Client: How does a nanobody grip a site made largely of aromatic rings and other nonpolar side chains, with a few charged and polar groups among them? My target is the molybdopterin synthase sulfur carrier subunit from Alphaproteobacteria.

Its sequence is: MKLLYFAWVREKIGQTEENLPLPEGVSTVGGLISWLRARSPGHAAAFADPRLIRCAIGQEFAGLDTPLAGAAEVAFFPPVTGG

My starting nanobody is: QVQLVESGGGLVQAGGSLRLSCAASGLTSDSYIIAWFRRAPGKEREFVAAILLKIGFKYYADSVKGRFTISRDHAKNTVSLQMNSLRPEDTAVYYCAAVSDDYIDTAPLDSAYDYWGQGTRVTVSA

Here is the predicted structure of the unmutated complex.
């Protein structure tokens, strides 16, 4: 599974992407965020408030309850300013 | 180095459809946002739609959501804007723009974009 980080999320984590297997016991976007928060100080800072994080799986927004099963890529980025 | 060329503009009746294309050259990677902006006579340039090339994520202004579709032809390195159910207020010069995907949070702001096409005119008659 490839994780992609954009904007200030990327800056705080210090990486543009990571490739890692789905962690044991993690099945949803919210679960993945919780797991990633413990990965490094940068991850903890980036994911400190999940309300400030948007997630996309494929080409669509994914909420915290969205299952990760079968996802090849998961993207994390800040909220986009409304038009 | 990055060059953007719009095409597909023209005259169409209200309720009709039109497809714009943005030919992008000089992109060294998929790490770009490609967006459409428009400027109506006497108005400021406004955001229409954007696509995050790396993952295909798409974002639309509220005024066009459900009527316009942005898409990418990866093989031809083009980004298209399918405009359906056109209204006279959609009359504008439409511009294609590009910026690093580091700026996704400011994607609706024209000041965030580094590269611009020359524009293509769309006229929607009553």
């Amino acid at each position: 599974m490839k994780l992609l980080y954009f904007a200030w999320v990327r800056e705080k984590i210090g990486q543009t992407e990571e490739n890692l297997p789905l962690p044991e016991g993690v099945s949803t976007v919210g679960g993945l965020i919780s797991w990633l928060r413990a990965r490094s100080p940068g991850h903890a800072a980036a994911f400190a408030d999940p309300r400030l994080i948007r997630c996309a799986i494929g080409q669509e927004f994914a909420g915290l309850d969205t299952p990760l099963a079968g996802a090849a890529e998961v993207a994390f980025f800040p909220p986009v300013t409304g038009g | 180095q990055v060059q953007l060329v719009e095409s597909g503009g023209g005259l169409v009746q209200a309720g009709g459809s039109l497809r714009l294309s943005c030919a992008a050259s000089g992109l060294t990677s998929d790490s770009y946002i490609i967006a459409w902006f428009r400027r109506a006579p006497g108005k400021e340039r406004e955001f229409v739609a954007a696509i995050l090339l790396k993952i295909g994520f798409k974002y639309y202004a509220d005024s066009v959501k459900g009527r316009f579709t942005i898409s990418r032809d990866h093989a031809k390195n083009t980004v298209s804007l399918q405009m359906n159910s056109l209204r006279p207020e959609d009359t504008a010069v439409y511009y294609c723009a590009a910026v690093s995907d580091d700026y996704i949070d400011t994607a609706p702001l024209d000041s965030a974009y580094d590269y611009w096409g020359q524009g293509t005119r769309v006229t929607v008659s009553a």

Consultant: It has to cover the greasy surface while leaving polar groups with partners or water. All the structures and effects we discuss are computed, and none is confirmed by experiment. Numbering runs sequentially along each chain, without an antibody scheme.

In the binder's CDR2, Leu52 rests on target Phe6, Phe57 lies against target Ala56, Glu60, Phe61 and Phe77, and Tyr59 meets target Val80. In CDR3, Asp101, Ile104 and Pro108 touch target Phe6, Phe77 and Val80, respectively. Binder Asp102 forms a salt bridge with target Arg10, while binder Asp105 lies on target Pro78 and makes backbone hydrogen bonds with target Thr81.

Client: Call the best design so far the parent. Does the Gly56Leu mutant gain or lose affinity against it?

Consultant: Neither; predicted affinity is conserved. Glycine only grazes target Gln59, and leucine leans on it properly, but a greasy group probably earns little against a polar loop residue. The parent stays.

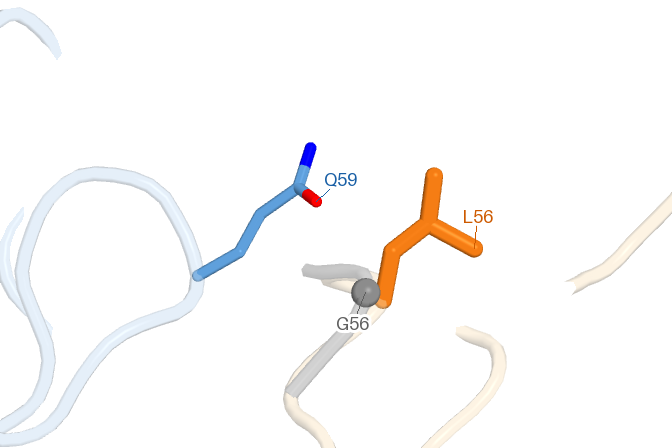
Gly56Leu beside target Gln59, with the old side chain in gray, the new one in orange and target residues in blue. The close-ups each come from a single predicted structure, whose polar contacts are dashed; the description keeps to bonds found in a majority of the models.

Client: Does Asp105Glu leave binding unchanged?

Consultant: No, predicted binding goes up, and this becomes the parent. Glutamate keeps the charge, the contact with target Pro78 and the hydrogen bonds to target Thr81. Its extra methylene may fit this loop more comfortably, though the contacts themselves show no difference.

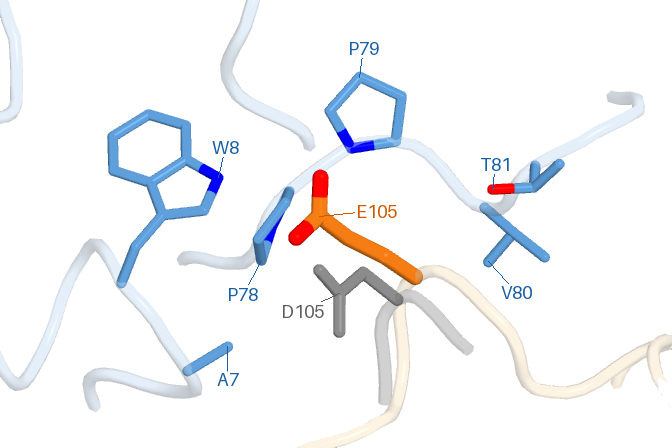
Asp105Glu with target Ala7, Trp8 and Pro78 through Thr81.

Client: So if I introduce Asp102Arg/Ile104Glu/Glu105Met, does binding go down?

Consultant: Yes, it is predicted to drop steeply, with no reliable placement of the binder. Arginine would face target Arg10 with a like charge, glutamate would bring charge to the nonpolar target Phe77 and Pro78, and methionine removes the acid at 105. Any of these could contribute, and none is kept.

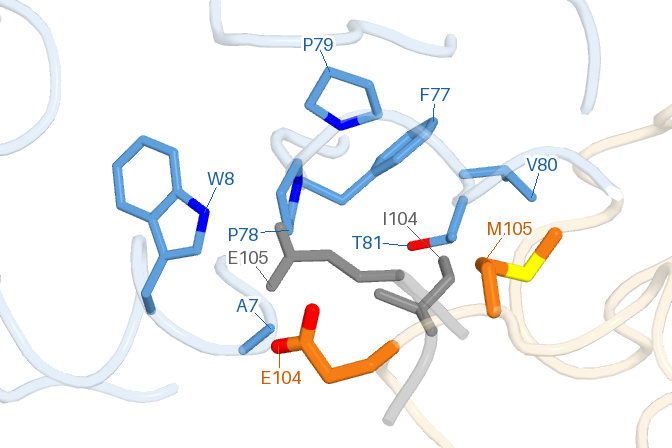
Glu105Met and Ile104Glu with target Ala7, Trp8 and Phe77 through Thr81.

Client: Does the Lys58Pro mutant gain or lose affinity?

Consultant: It gains predicted affinity and is the new parent. Lysine has no lasting target contact, and proline merely brushes target Gln59, although binder Ile104 now reaches target Phe6. Proline restricts the backbone, so it may hold CDR2 in a useful shape.

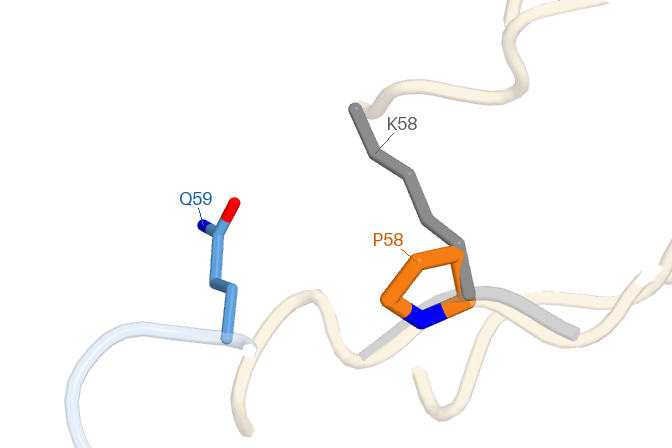
Lys58Pro beside target Gln59.

Client: Does Glu105Ala leave binding unchanged?

Consultant: No, modelled binding falls sharply and the pose becomes uncertain, so Glu105 stays. Alanine could in principle still make backbone hydrogen bonds with target Thr81. That suggests the side chain matters, through its charge, its contact with target Pro78, or both.

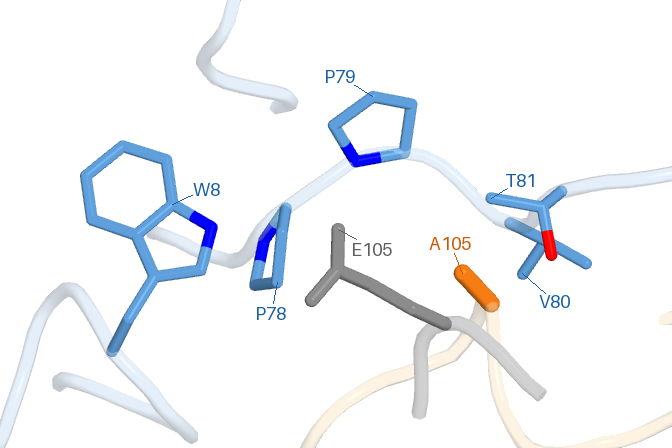
Glu105Ala laid onto the parent's pose, with target Trp8 and Pro78 through Thr81.

Client: If I introduce Asp102Trp/Ile104Val/Pro108Ile, does binding go down?

Consultant: Yes, the predicted drop is large, and the parent stands. Tryptophan trades the salt bridge to target Arg10 for contact with target Ala7. Valine touches target Pro78 instead of Phe6 and Phe77, while isoleucine keeps target Val80 and adds Gly82. The new contacts apparently fail to repay the lost ones, but the mutations cannot be judged separately.

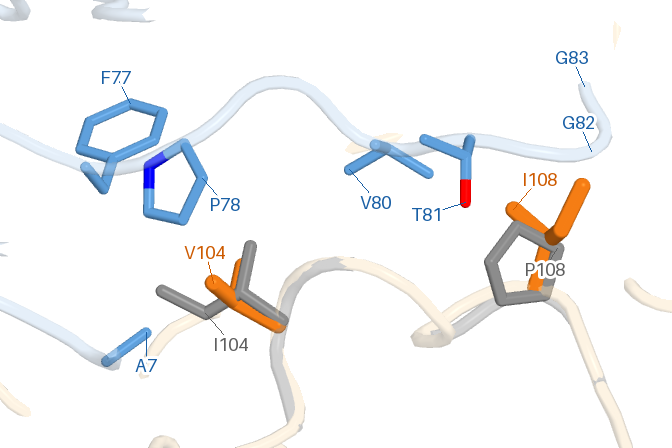
Ile104Val and Pro108Ile with target Phe77, Pro78, Val80 and Gly82.

Client: On the present parent, does Gly56Leu gain or lose affinity?

Consultant: Neither; computed affinity is again conserved. Leucine firms up the faint contact with target Gln59, and binder Ile55 picks up target Ala75. More contact need not mean a better design, and glycine stays.

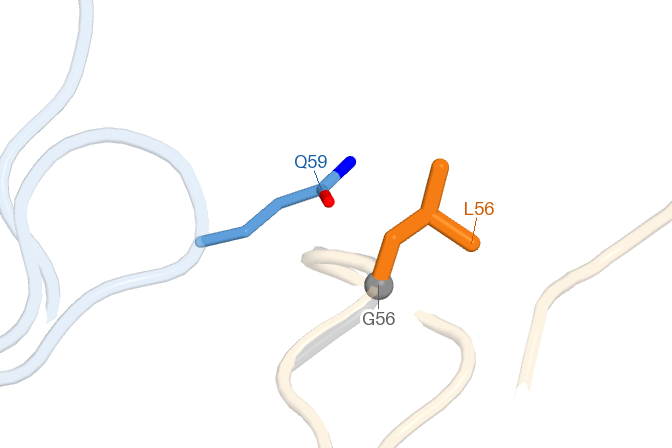
Gly56Leu beside target Gln59.

Client: Does Ile104Trp leave binding unchanged?

Consultant: Yes, essentially unchanged in the prediction. Tryptophan keeps target Phe77 and exchanges target Phe6 for Val80, while binder Pro108 gains target Gly82. This nonpolar patch seems to accept a larger hydrophobe without rewarding it, so isoleucine remains.

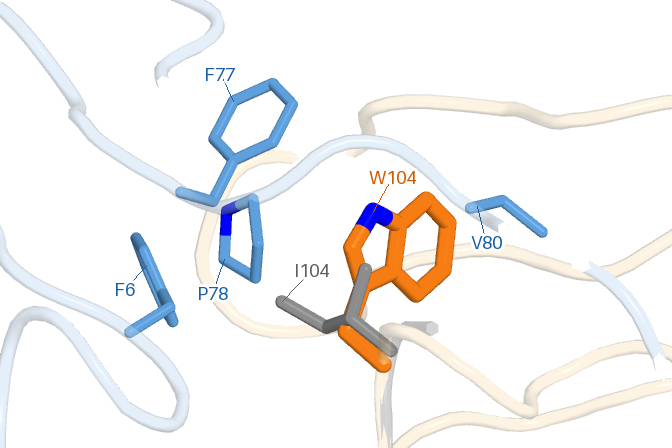
Ile104Trp with target Phe6, Phe77, Pro78 and Val80.

Client: So if I introduce Thr106Ile, does binding go down?

Consultant: No, it is expected to hold steady, and the parent is retained. Either residue only skims target Thr81, so the hydroxyl appears dispensable. Binder Ile104 shifts from target Phe6 to Pro78 with no evident net effect.

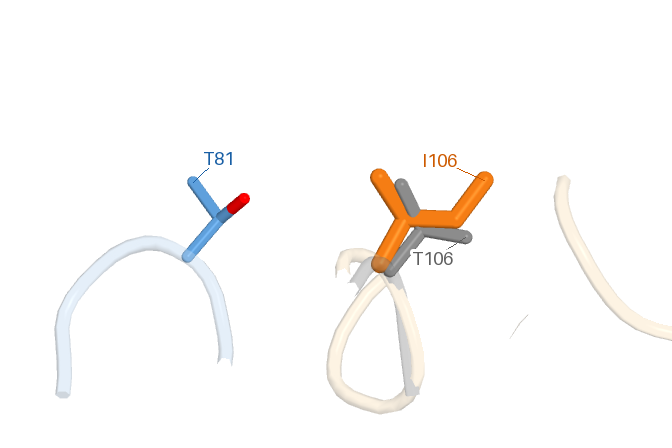
Thr106Ile beside target Thr81.

Client: Explain whether the Phe57Leu mutant gains or loses affinity.

Consultant: It gains affinity in the prediction and becomes the parent. Leucine keeps target Ala56, Glu60, Phe61 and Phe77, releasing only Gln59. Binder Tyr59 now reaches target Phe61, and binder Ile104 moves from target Phe6 to Pro78. A smaller hydrophobe may nest more easily among the target's rings and let its neighbors settle closer.

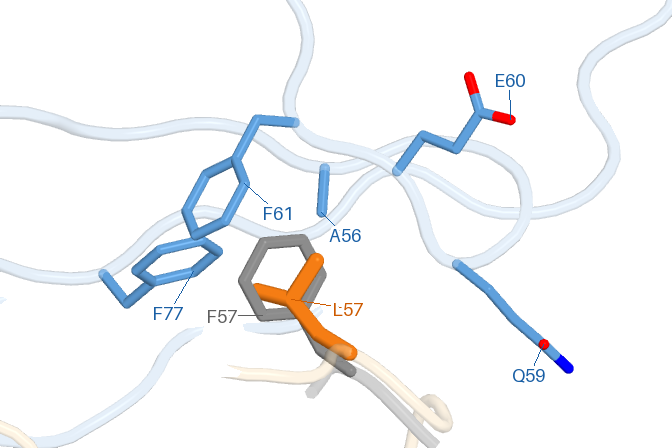
Phe57Leu with target Ala56, Gln59, Glu60, Phe61 and Phe77.

Client: Does Ile55Arg/Gly56Gln/Leu57Asp leave binding unchanged?

Consultant: No, predicted binding goes far down, with no dependable pose, and the mutant is set aside. Arginine replaces a hydrophobe lying on target Ala75, and glutamine adds bulk near target Gln59. Aspartate would bury a charge against target Phe61 and Phe77, beside the like-charged Glu60. That looks costly, but its share is not isolated.

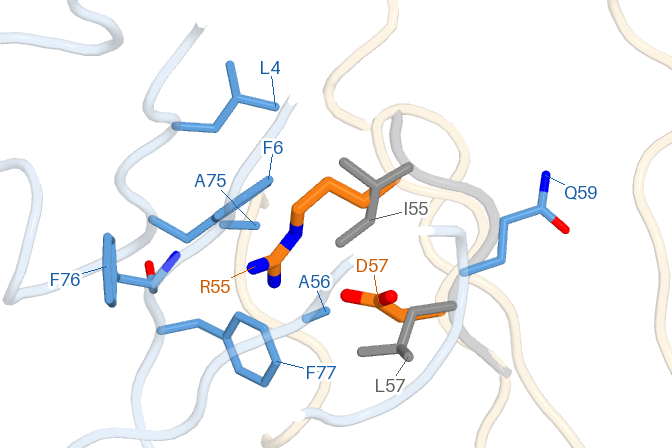
Leu57Asp and Ile55Arg laid onto the parent's pose, with target Leu4, Phe6, Ala56, Gln59 and Ala75 through Phe77.

Client: If I go back with Glu105Asp, does binding go down?

Consultant: Yes, modelled binding drops, so glutamate stays. The shorter acid gains a hydrogen bond to target Thr81 but loses contact with target Pro78. Reach may matter, although aspartate does touch that proline in the starting design. In both backgrounds the longer acid comes out ahead.

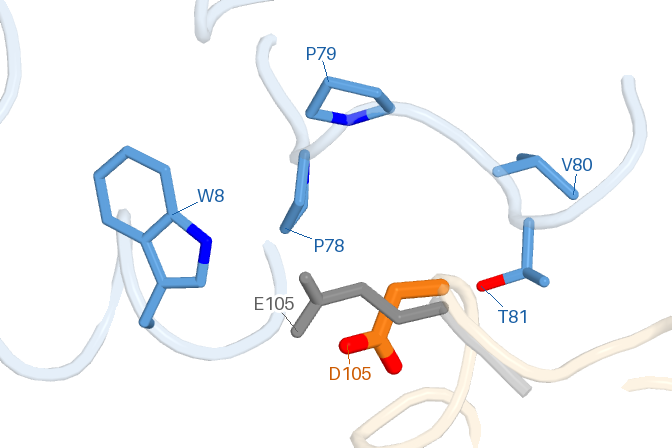
Glu105Asp with target Trp8 and Pro78 through Thr81.

Client: Does Tyr59Trp/Asp101Glu/Asp102Pro gain or lose affinity?

Consultant: It loses a great deal of predicted affinity and is not kept. Tryptophan holds target Phe61 but loses Val80. Binder Glu101 leaves target Phe6, contacts and hydrogen-bonds to target Ala7, and takes over the salt bridge to Arg10, while binder Pro102 lands on Phe6. Binder Lys54 also pairs with target Glu17, and binder Ile104 leaves target Pro78. Perhaps lost packing or loop strain outweighs the new polar contacts.

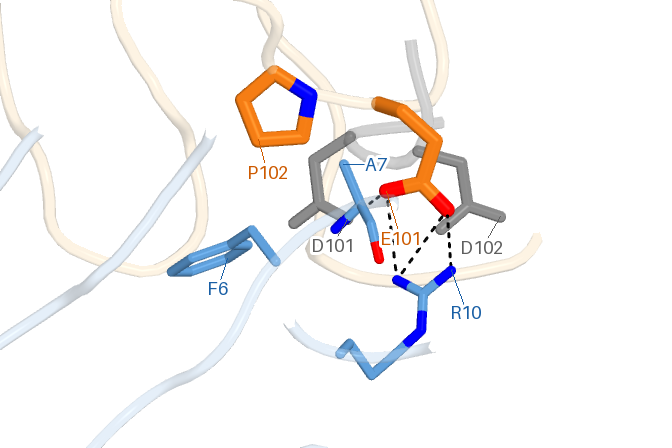
Asp101Glu and Asp102Pro with target Phe6, Ala7 and Arg10.

Client: Does Pro58Tyr leave binding unchanged?

Consultant: No, computed binding falls a long way, and proline stays. Both residues make only glancing contact with target Gln59 and Phe61, so contacts do not explain it. With proline ahead of both lysine and tyrosine, backbone shape is a reasonable guess.

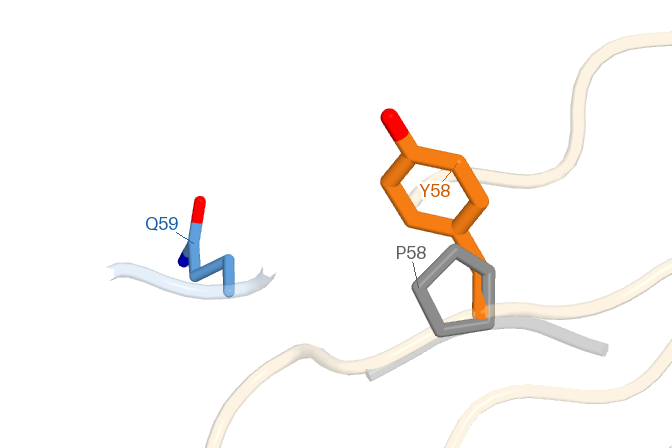
Pro58Tyr beside target Gln59.

Client: So if I introduce Gly56Glu/Ala107Met/Leu109Tyr, does binding go down?

Consultant: No, it is predicted to go up, and all three enter the parent. Glutamate rests on target Gln59 and methionine on target Val80, where their predecessors hardly reach. Tyrosine brushes target Thr81, whereas leucine has no stable contact, and binder Ile104 returns from target Pro78 to Phe6. Methionine against valine is a sensible nonpolar match, but the credit belongs to the set.

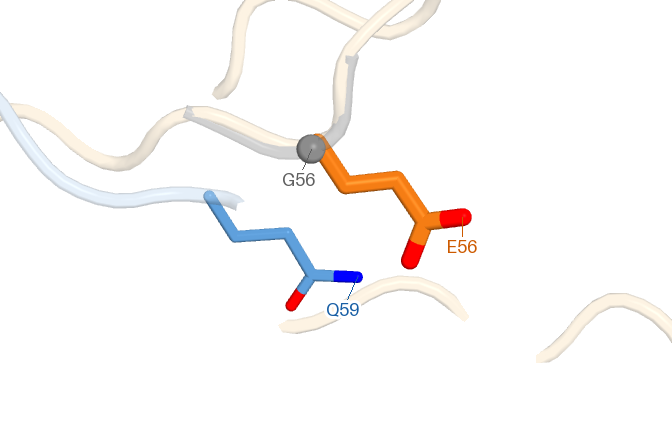
Gly56Glu beside target Gln59.

Client: Does the Glu56Ser mutant gain or lose affinity?

Consultant: Neither; predicted affinity is conserved, and the parent keeps glutamate. Serine also lies against target Gln59, which suggests that neither negative charge nor length is needed here.

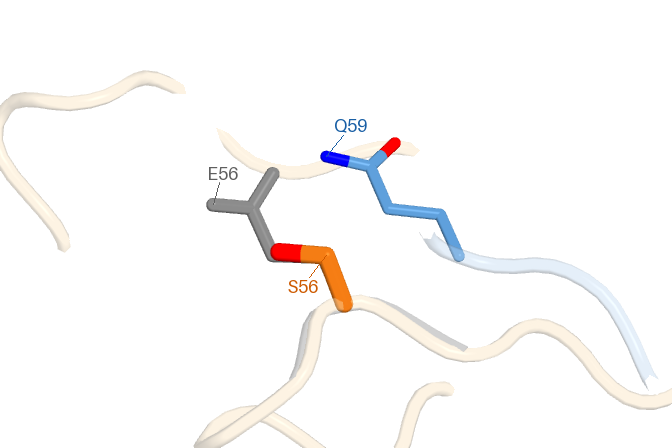
Glu56Ser beside target Gln59.

Client: Does Tyr109Trp leave binding unchanged?

Consultant: No, expected binding goes down heavily, so tyrosine stays. The light touch on target Thr81 disappears, and binder Ile104 loses target Phe6. The bulkier ring may disturb CDR3, though such modest contact changes hardly explain so large a loss.

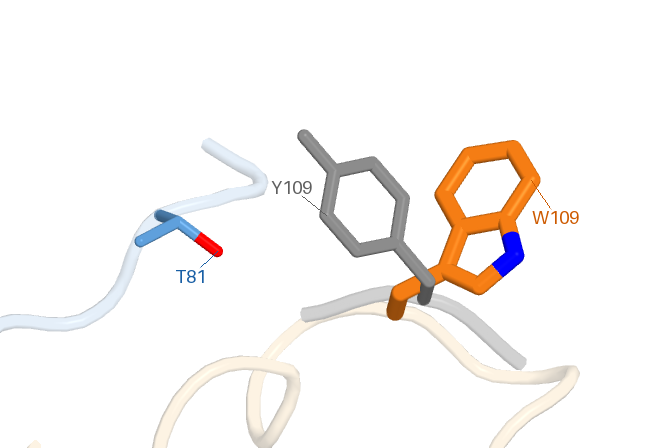
Tyr109Trp beside target Thr81.

Client: Which design is best overall?

Consultant: The one carrying Gly56Glu/Phe57Leu/Lys58Pro/Asp105Glu/Ala107Met/Leu109Tyr. It is predicted to bind far better than the start, and its interface is modelled with confidence.

Its sequence is: QVQLVESGGGLVQAGGSLRLSCAASGLTSDSYIIAWFRRAPGKEREFVAAILLKIELPYYADSVKGRFTISRDHAKNTVSLQMNSLRPEDTAVYYCAAVSDDYIETMPYDSAYDYWGQGTRVTVSA

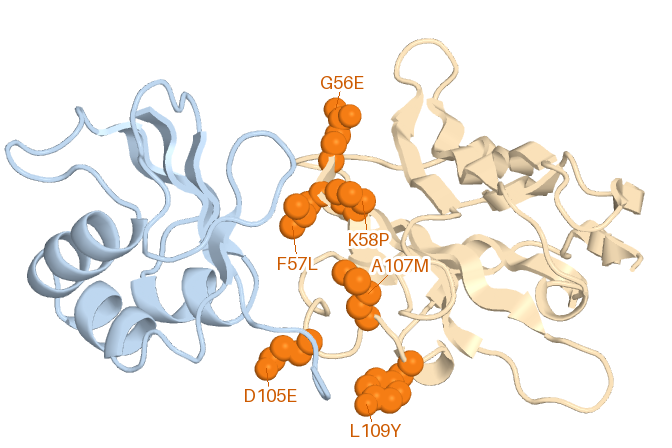
The whole final complex, with the target in pale blue, the binder in pale orange and side chains that differ from the start as orange spheres.

Client: What does this target want from a binder?

Consultant: The predictions favor nonpolar cover for target Phe6, Phe61, Phe77 and Val80. On the binder, that means leucine over phenylalanine at 57 and a hydrophobe such as isoleucine or tryptophan at 104, accompanied by Leu52, Ile55, Tyr59, Met107 and Pro108. They favor glutamate at binder 105, lying on target Pro78 with backbone hydrogen bonds to target Thr81. Every parent also keeps binder Asp102 opposite target Arg10, although no mutant changes it alone.

Binder Pro58, and tyrosine over tryptophan at 109, are favored despite scant contact, possibly for loop shape. Binder positions 56 and 106 appear tolerant. The predictions argue against shortening Glu105 or replacing Pro58 and, less certainly because those mutations come in groups, against putting charge at 55, 57 or 104, where the binder meets the target's nonpolar surface.